Substitutions in a minibinder against a DUF7793 protein

The target was the DUF7793 domain-containing protein from Sorangium cellulosum.

Target sequence: MNELGDERLRTRTGEFSFDKENRIIRFDLHEGAVQTLADAKENVAGLRRFSKGTPYAFLCDLTRCKATDLDARSYYGADEGRQAYLAMALVGARPIGRMIGNVFLAVYGNRDRPIRLFSDEREATRWLKGFAG

Starting binder sequence: LKMTVEEAIEKAKSLSEEEQIKFFKELLKEAKNGELDSNDYAKIIAKGFGGDKEKFYKALKEVFKDV

Here is the predicted structure of the unmutated complex.
């Protein structure tokens, strides 16, 4: 059984870590980060490497993130990006970012690998635990 | 919003691309003001836009370019 530990992985825009108690991979965006398409590709590749090829429940903390470009959002929601996680919770998006996110979710709302937005990290964790096995 | 979500979807489908973008921008203002539920806004855009994926993303870039 491949168990993740205390290792961390940094990308240009954020840092991966593992919440052992809940079996959730976290990605915490750096203060002021602006995610481009290239960043989205790096972060999906980073998630695959960090997870060692096994998809996990994934919590993305957007609290400190400044913006995410539309093509980056499209990449995260498309089939290629979606295969990297069992479910993704997006936490702390600003109101306009949540509106944009809701539009993309309406287009990419595939039930196999759901994505949801949350304002409250505890609610996000509670939801994600249903996927963590 | 002065119509049902379903009526807004059908209106959006009847509009040209330029008119759709204008309509979605006006609905965005309503959603930002709390006058339109953000989930309803997303549903109207996703279902009301009839173009292919490339045209959809291009339209979204225009709708959200000032935000």

All structures were computed, and the effect of each substitution was inferred from the predicted interface rather than measured.

Variant 1. Binder Tyr41 to Phe and Tyr57 to Leu replaced a helix 3 ring resting on target Val103 and a helix 4 ring grazing target Ser74. Predicted affinity increased, and this became the parent sequence. Phe41 covered target Met99 and Val103, while Leu57 met Leu70, Ser74 and Phe104; binder Ala31 eased off target Met99. Less polar side chains probably suited this greasy surface, though neither was tested alone.

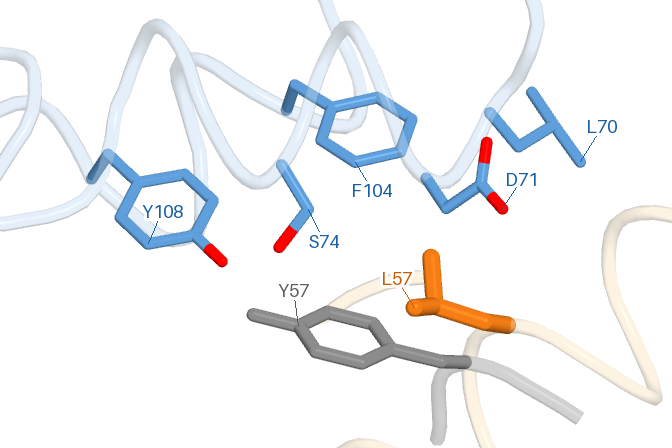
Tyr57 to Leu, with the old side chain gray, the new one orange, and target Leu70, Ser74 and Phe104 blue. Dashes in these pictures mark polar contacts in a single prediction; the description keeps to bonds found in a majority of the models.

Variant 2. Ala31 to Leu and Ala46 to Thr enlarged residues that brushed target Met99 and sat against Ala106, respectively. The modelled interface deteriorated sharply. No reliable binding position emerged, perhaps because one or both sites lacked room.

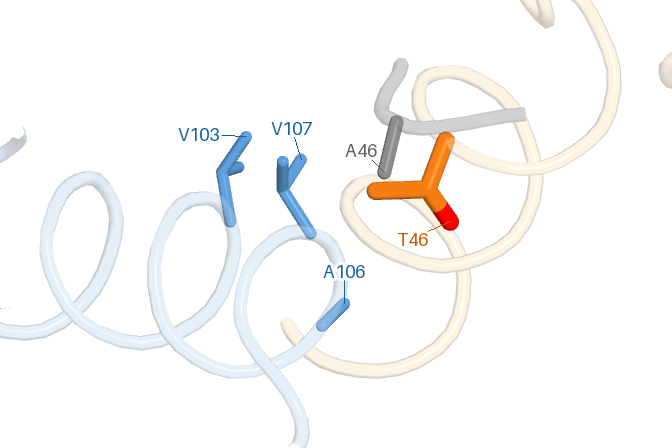
Ala46 to Thr beside target Val103, Ala106 and Val107.

Variant 3. Phe41 to Met removed a ring from target Met99 and Val103, and Phe56 to Ile removed another from Val103 and Val107. The pair was predicted to bind far worse. Both positions lost target Val103, and new contacts from binder Ala31 and Lys53 did not compensate, suggesting that aromatic coverage of this valine mattered.

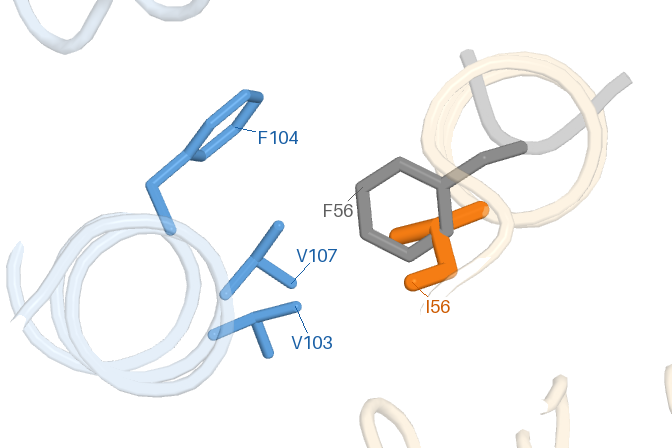
Phe56 to Ile with target Val103, Phe104 and Val107.

Variant 4. Lys53 to Ser, Leu57 to Ala and Leu60 to Lys all fell in helix 4. Lys53 had hydrogen-bonded to target Ser74, and the leucines together had covered target Leu70, Ser74, Val103 and Phe104. The substitutions were predicted to destabilize the complex severely. The binder could not be placed with confidence, plausibly because two side chains were shortened and a charge entered a nonpolar patch.

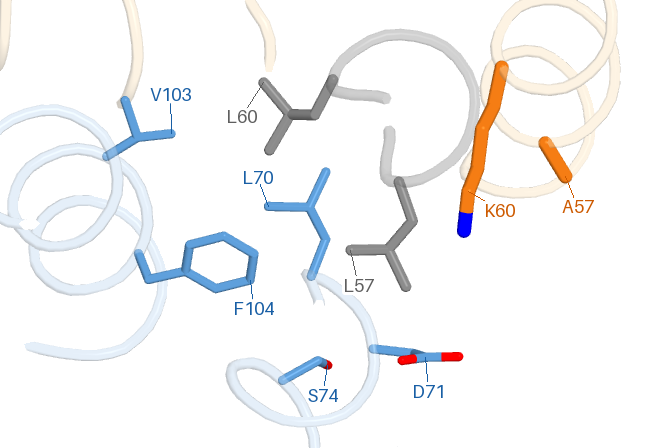
Leu60 to Lys and Leu57 to Ala, overlaid on the parent's pose near target Leu70, Val103 and Phe104.

Variant 5. Phe41 to Ile changed only the residue lying on target Met99 and Val103. Predicted affinity decreased steeply. There was no dependable pose to inspect, but hydrophobicity alone seemed insufficient: a short, branched side chain probably could not reach as the ring had.

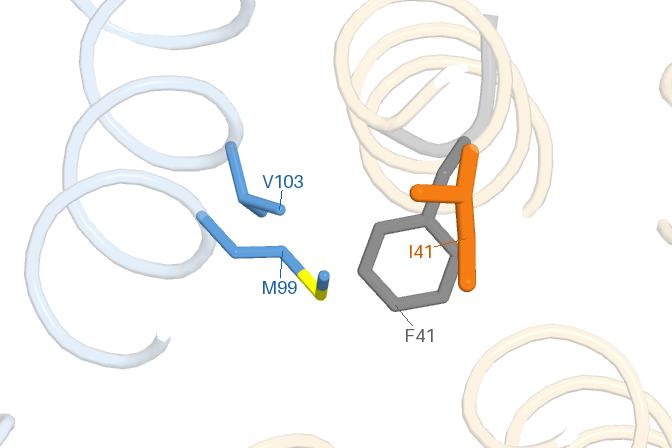
Phe41 to Ile next to target Met99 and Val103.

Variant 6. Ala59 to Ile altered a helix 4 position with no consistent target contact. The variant was predicted to bind better and became the parent sequence. Ile59 made no consistent contact either, so the interface did not explain the gain; firmer packing within the binder was one possibility.

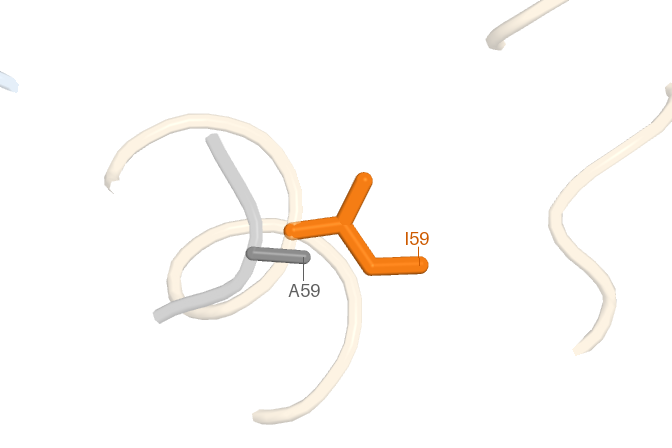
Ala59 to Ile, with no target residue near enough to draw.

Variant 7. Lys32 to Arg, Ser38 to Phe and Ala46 to Trp came together. Lys32 had leaned on target Met99, Ser38 had hydrogen-bonded to target Asn102, and Ala46 had touched target Ala106 and Val107. The modelled interface deteriorated badly, leaving no credible pose. Crowding by tryptophan was a likely cause, although the serine hydroxyl had also gone.

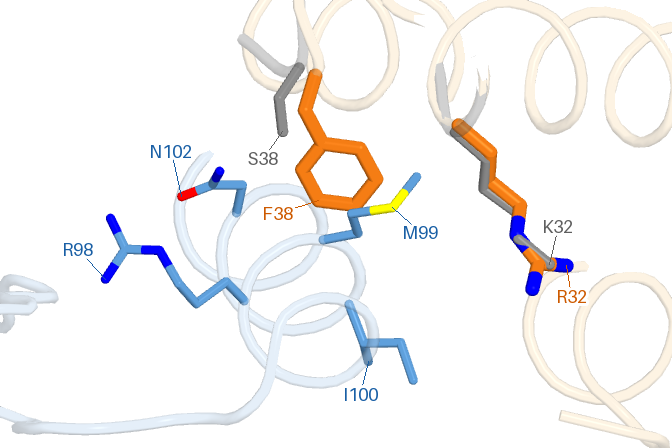
Ser38 to Phe and Lys32 to Arg, superimposed on the parent's pose by target Arg98, Met99 and Asn102.

Variant 8. Lys32 to Arg and Ser38 to Glu revisited the contacts with target Met99 and Asn102, alongside Asp52 to Asn at a loop position without a regular target partner. This combination was predicted to stabilize the complex and became the parent sequence. Arg32 spanned target Ile96 and Met99, while Glu38 lay against target Met99 and formed a salt bridge with Arg98. Charge pairing and broader packing may both have contributed.

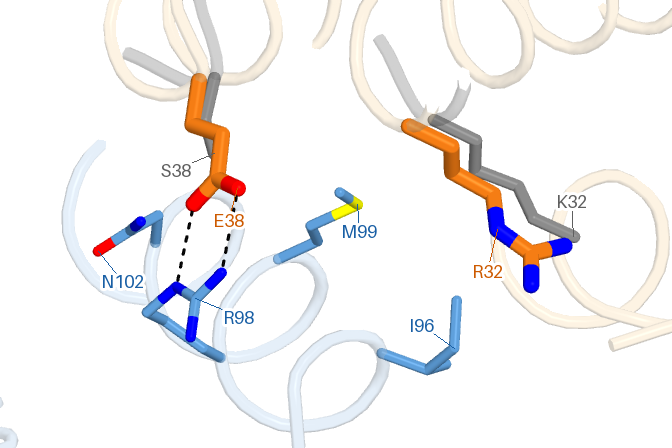
Ser38 to Glu and Lys32 to Arg with target Ile96, Arg98, Met99 and Asn102.

Variant 9. Asn39 to Leu replaced a helix 3 residue that only skimmed target Asn102. Predicted affinity was essentially unchanged, and the parent sequence was kept. Leu39 settled against that asparagine, but binder Leu57 lost target Leu70, possibly offsetting any benefit.

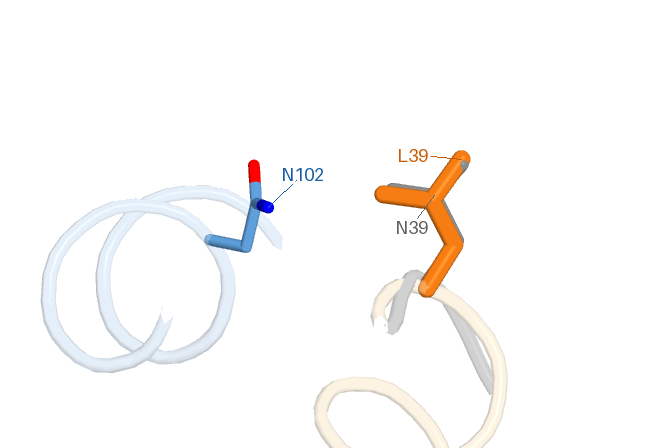
Asn39 to Leu beside target Asn102.

Variant 10. Ala46 to Leu added bulk against target Ala106 and Val107, while Phe64 to Val trimmed a helix 4 residue spanning target Ile96, Met99 and Ile100. The variant was predicted to bind much worse. Its placement was uncertain; crowding at one site or a cavity at the other could have been responsible.

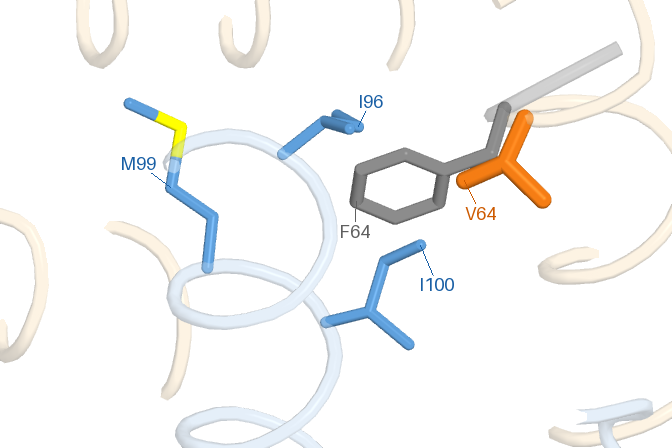
Phe64 to Val with target Ile96, Met99 and Ile100.

Variant 11. Glu38 to Leu, Leu57 to Phe and Phe64 to Asn changed the partners of three target patches: Arg98 and Met99; Leu70 and Phe104; and Ile96, Met99 and Ile100. A large decrease in predicted affinity followed. The binder docked differently, with Leu38 on target Ile96, Met99, Ile100, Val103 and Leu117, Phe57 on target Phe104, and Asn64 hardly engaged. The leucine may have been drawn to the surface vacated by Phe64.

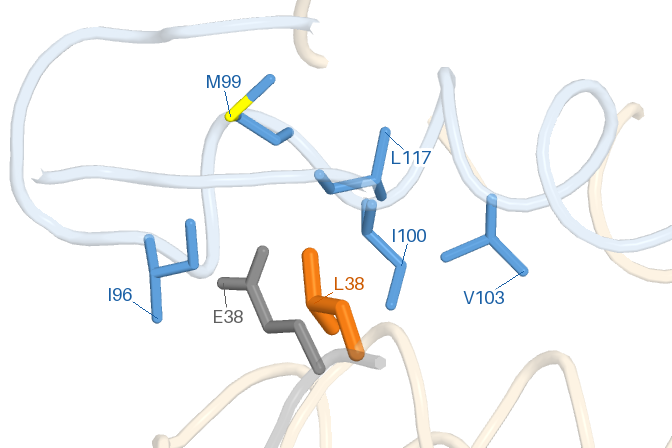
Glu38 to Leu, with the parent overlaid on the variant's pose, near target Ile96, Met99, Ile100, Val103 and Leu117.

Variant 12. Gln20 to Arg, off the interface in helix 2, accompanied Leu57 to Phe, at the contact with target Leu70 and Phe104. The modelled interface deteriorated. Phe57 kept target Phe104 but traded Leu70 for Ser74, to which binder Lys53 no longer hydrogen-bonded. Since Arg20 stayed unengaged, the bulkier ring was the likelier cause.

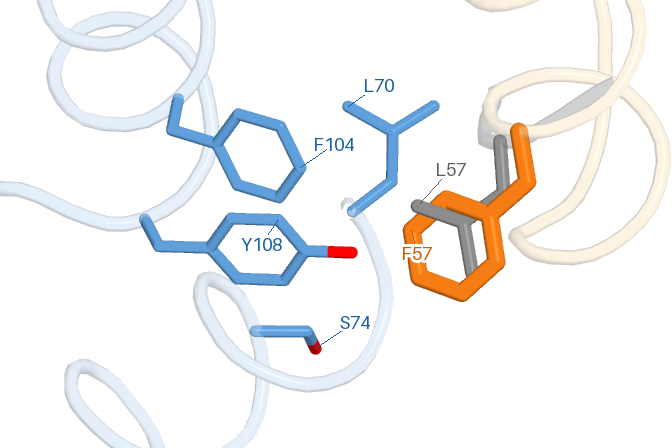
Leu57 to Phe among target Leu70, Ser74, Phe104 and Tyr108.

Variant 13. Arg32 to Tyr changed the helix 2 contact with target Ile96 and Met99, and Phe41 to Ile changed a contact with target Val103. Together they were predicted to destabilize the complex greatly. Tyr32 retained only target Met99, Ile41 disengaged, and the hydrogen bond from binder Lys53 disappeared. Judging from variant 5, the isoleucine could have accounted for the loss by itself.

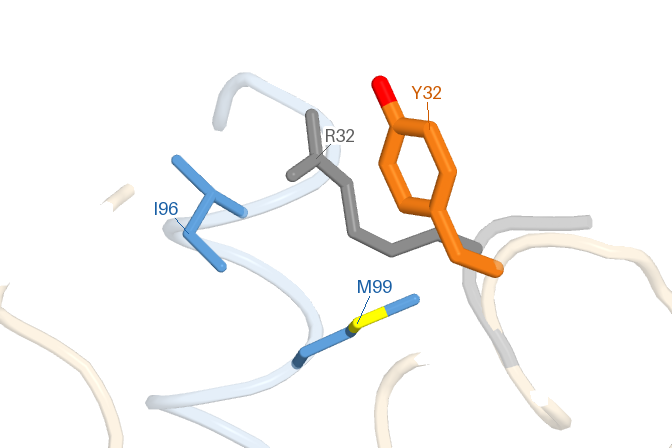
Arg32 to Tyr with target Ile96 and Met99.

Variant 14. Glu38 to Arg reversed the charge facing target Arg98, Phe41 to Tyr added a hydroxyl by target Val103, and Leu60 to Tyr enlarged the residue on target Val103 and Phe104. Predicted affinity decreased. Tyr60 packed more widely and hydrogen-bonded to target Arg73 and the Ile100 backbone, and Tyr41 kept its contact. However, the salt bridge vanished and binder Arg32, Ala42 and Ala46 lost some packing, which perhaps outweighed those additions.

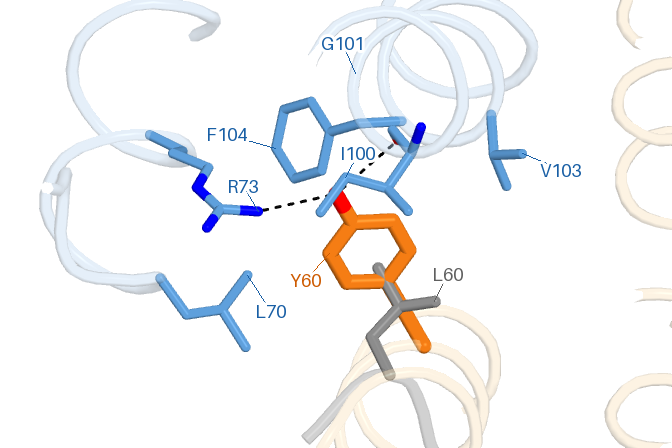
Leu60 to Tyr amid target Leu70, Arg73, Ile100, Val103 and Phe104.

Variant 15. Ala31 to Trp, Glu38 to Ser and Ala46 to His affected a glancing contact with target Met99, the salt bridge to Arg98, and the packing against Ala106 and Val107. The result was predicted to bind far worse. No convincing arrangement was found, consistent with large rings crowding the alanine sites, compounded perhaps by the missing charge.

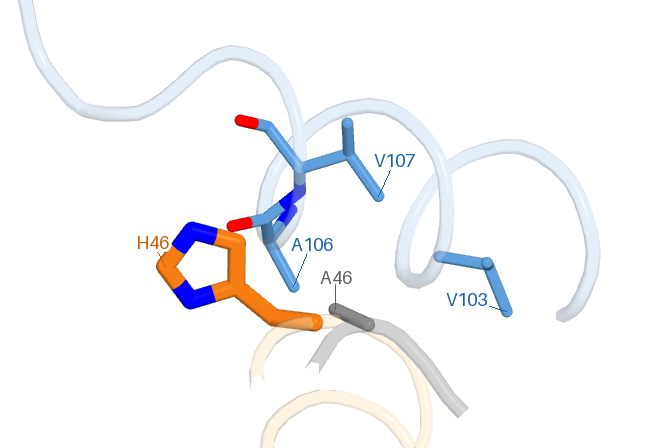
Ala46 to His, placed on the parent's pose beside target Val103, Ala106 and Val107.

Variant 16. Glu38 to Trp replaced the partner of target Arg98 and Met99, and Phe49 to Leu replaced a helix 3 ring lightly touching target Val107. The modelled interface deteriorated greatly. Trp38 held only target Met99, Leu49 made no lasting contact, and binder Arg32 left target Ile96 and Met99. Losing the salt bridge and neighbouring packing probably contributed, though Phe49 may also have supported the fold.

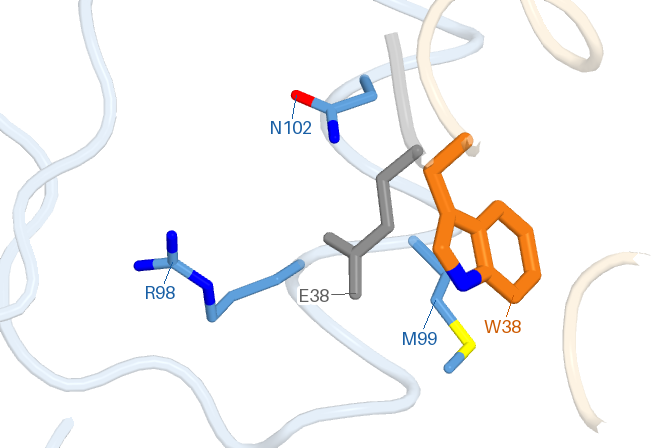
Glu38 to Trp near target Arg98, Met99 and Asn102.

Variant 17. Ala31 to Val and Arg32 to Glu altered helix 2 where it faced target Ile96 and Met99, while Phe56 to Ile removed the ring on target Val103, Phe104 and Val107. Predicted affinity decreased sharply. Val31 rested on target Met99, but Glu32 scarcely reached it, Ile56 kept only target Val107, and binder Lys53 lost its hydrogen bond. As in variant 3, isoleucine appeared too short for the site, although its effect was not isolated.

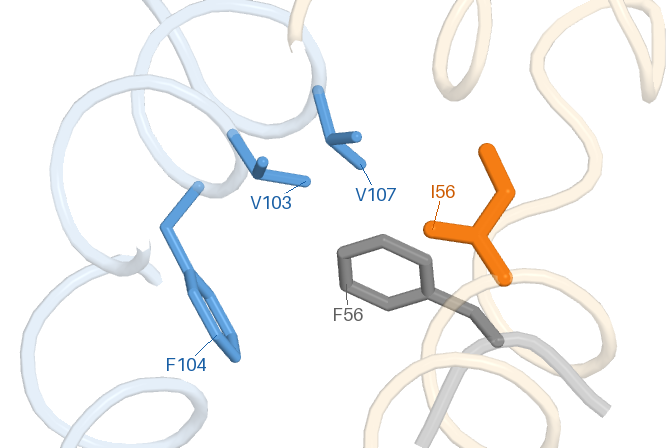
Phe56 to Ile facing target Val103, Phe104 and Val107.

Variant 8 ranked best overall and was predicted to bind far better than the start. It carried Lys32 to Arg, Ser38 to Glu, Tyr41 to Phe, Asp52 to Asn, Tyr57 to Leu and Ala59 to Ile.

Final binder sequence: LKMTVEEAIEKAKSLSEEEQIKFFKELLKEARNGELDENDFAKIIAKGFGGNKEKFLKILKEVFKDV

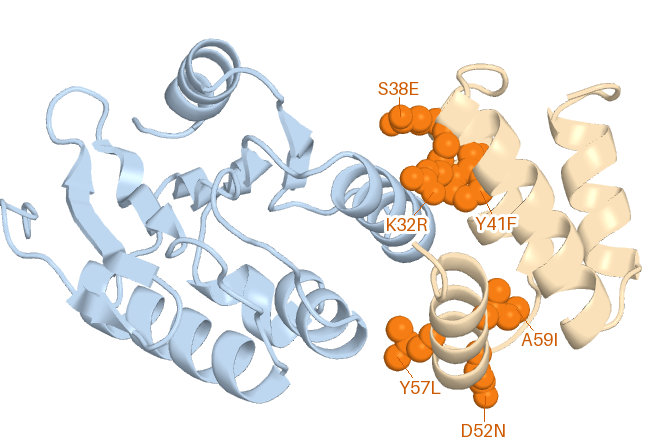
The final complex, with the target pale blue, the binder pale orange, and side chains differing from the start as orange spheres.

The predictions favored a closely fitted hydrophobic face over the target's helical stretch from Ile96 to Val107. On the binder, that meant aromatic rings at 41, 56 and 64, leucines at 57 and 60, and support from Ala42, Ile45 and Val67. Around this face, the preferred design had Arg32 across target Ile96 and Met99, Glu38 paired with target Arg98, and Lys53 hydrogen-bonded to target Ser74. Ile59 helped without consistent target contact. The clearest substitution to avoid was Phe41 to Ile. Enlarging Ala31 or Ala46, shrinking Phe56 or Phe64, replacing either leucine and removing the charge of Glu38 were also disfavored, though only ever tested alongside other substitutions.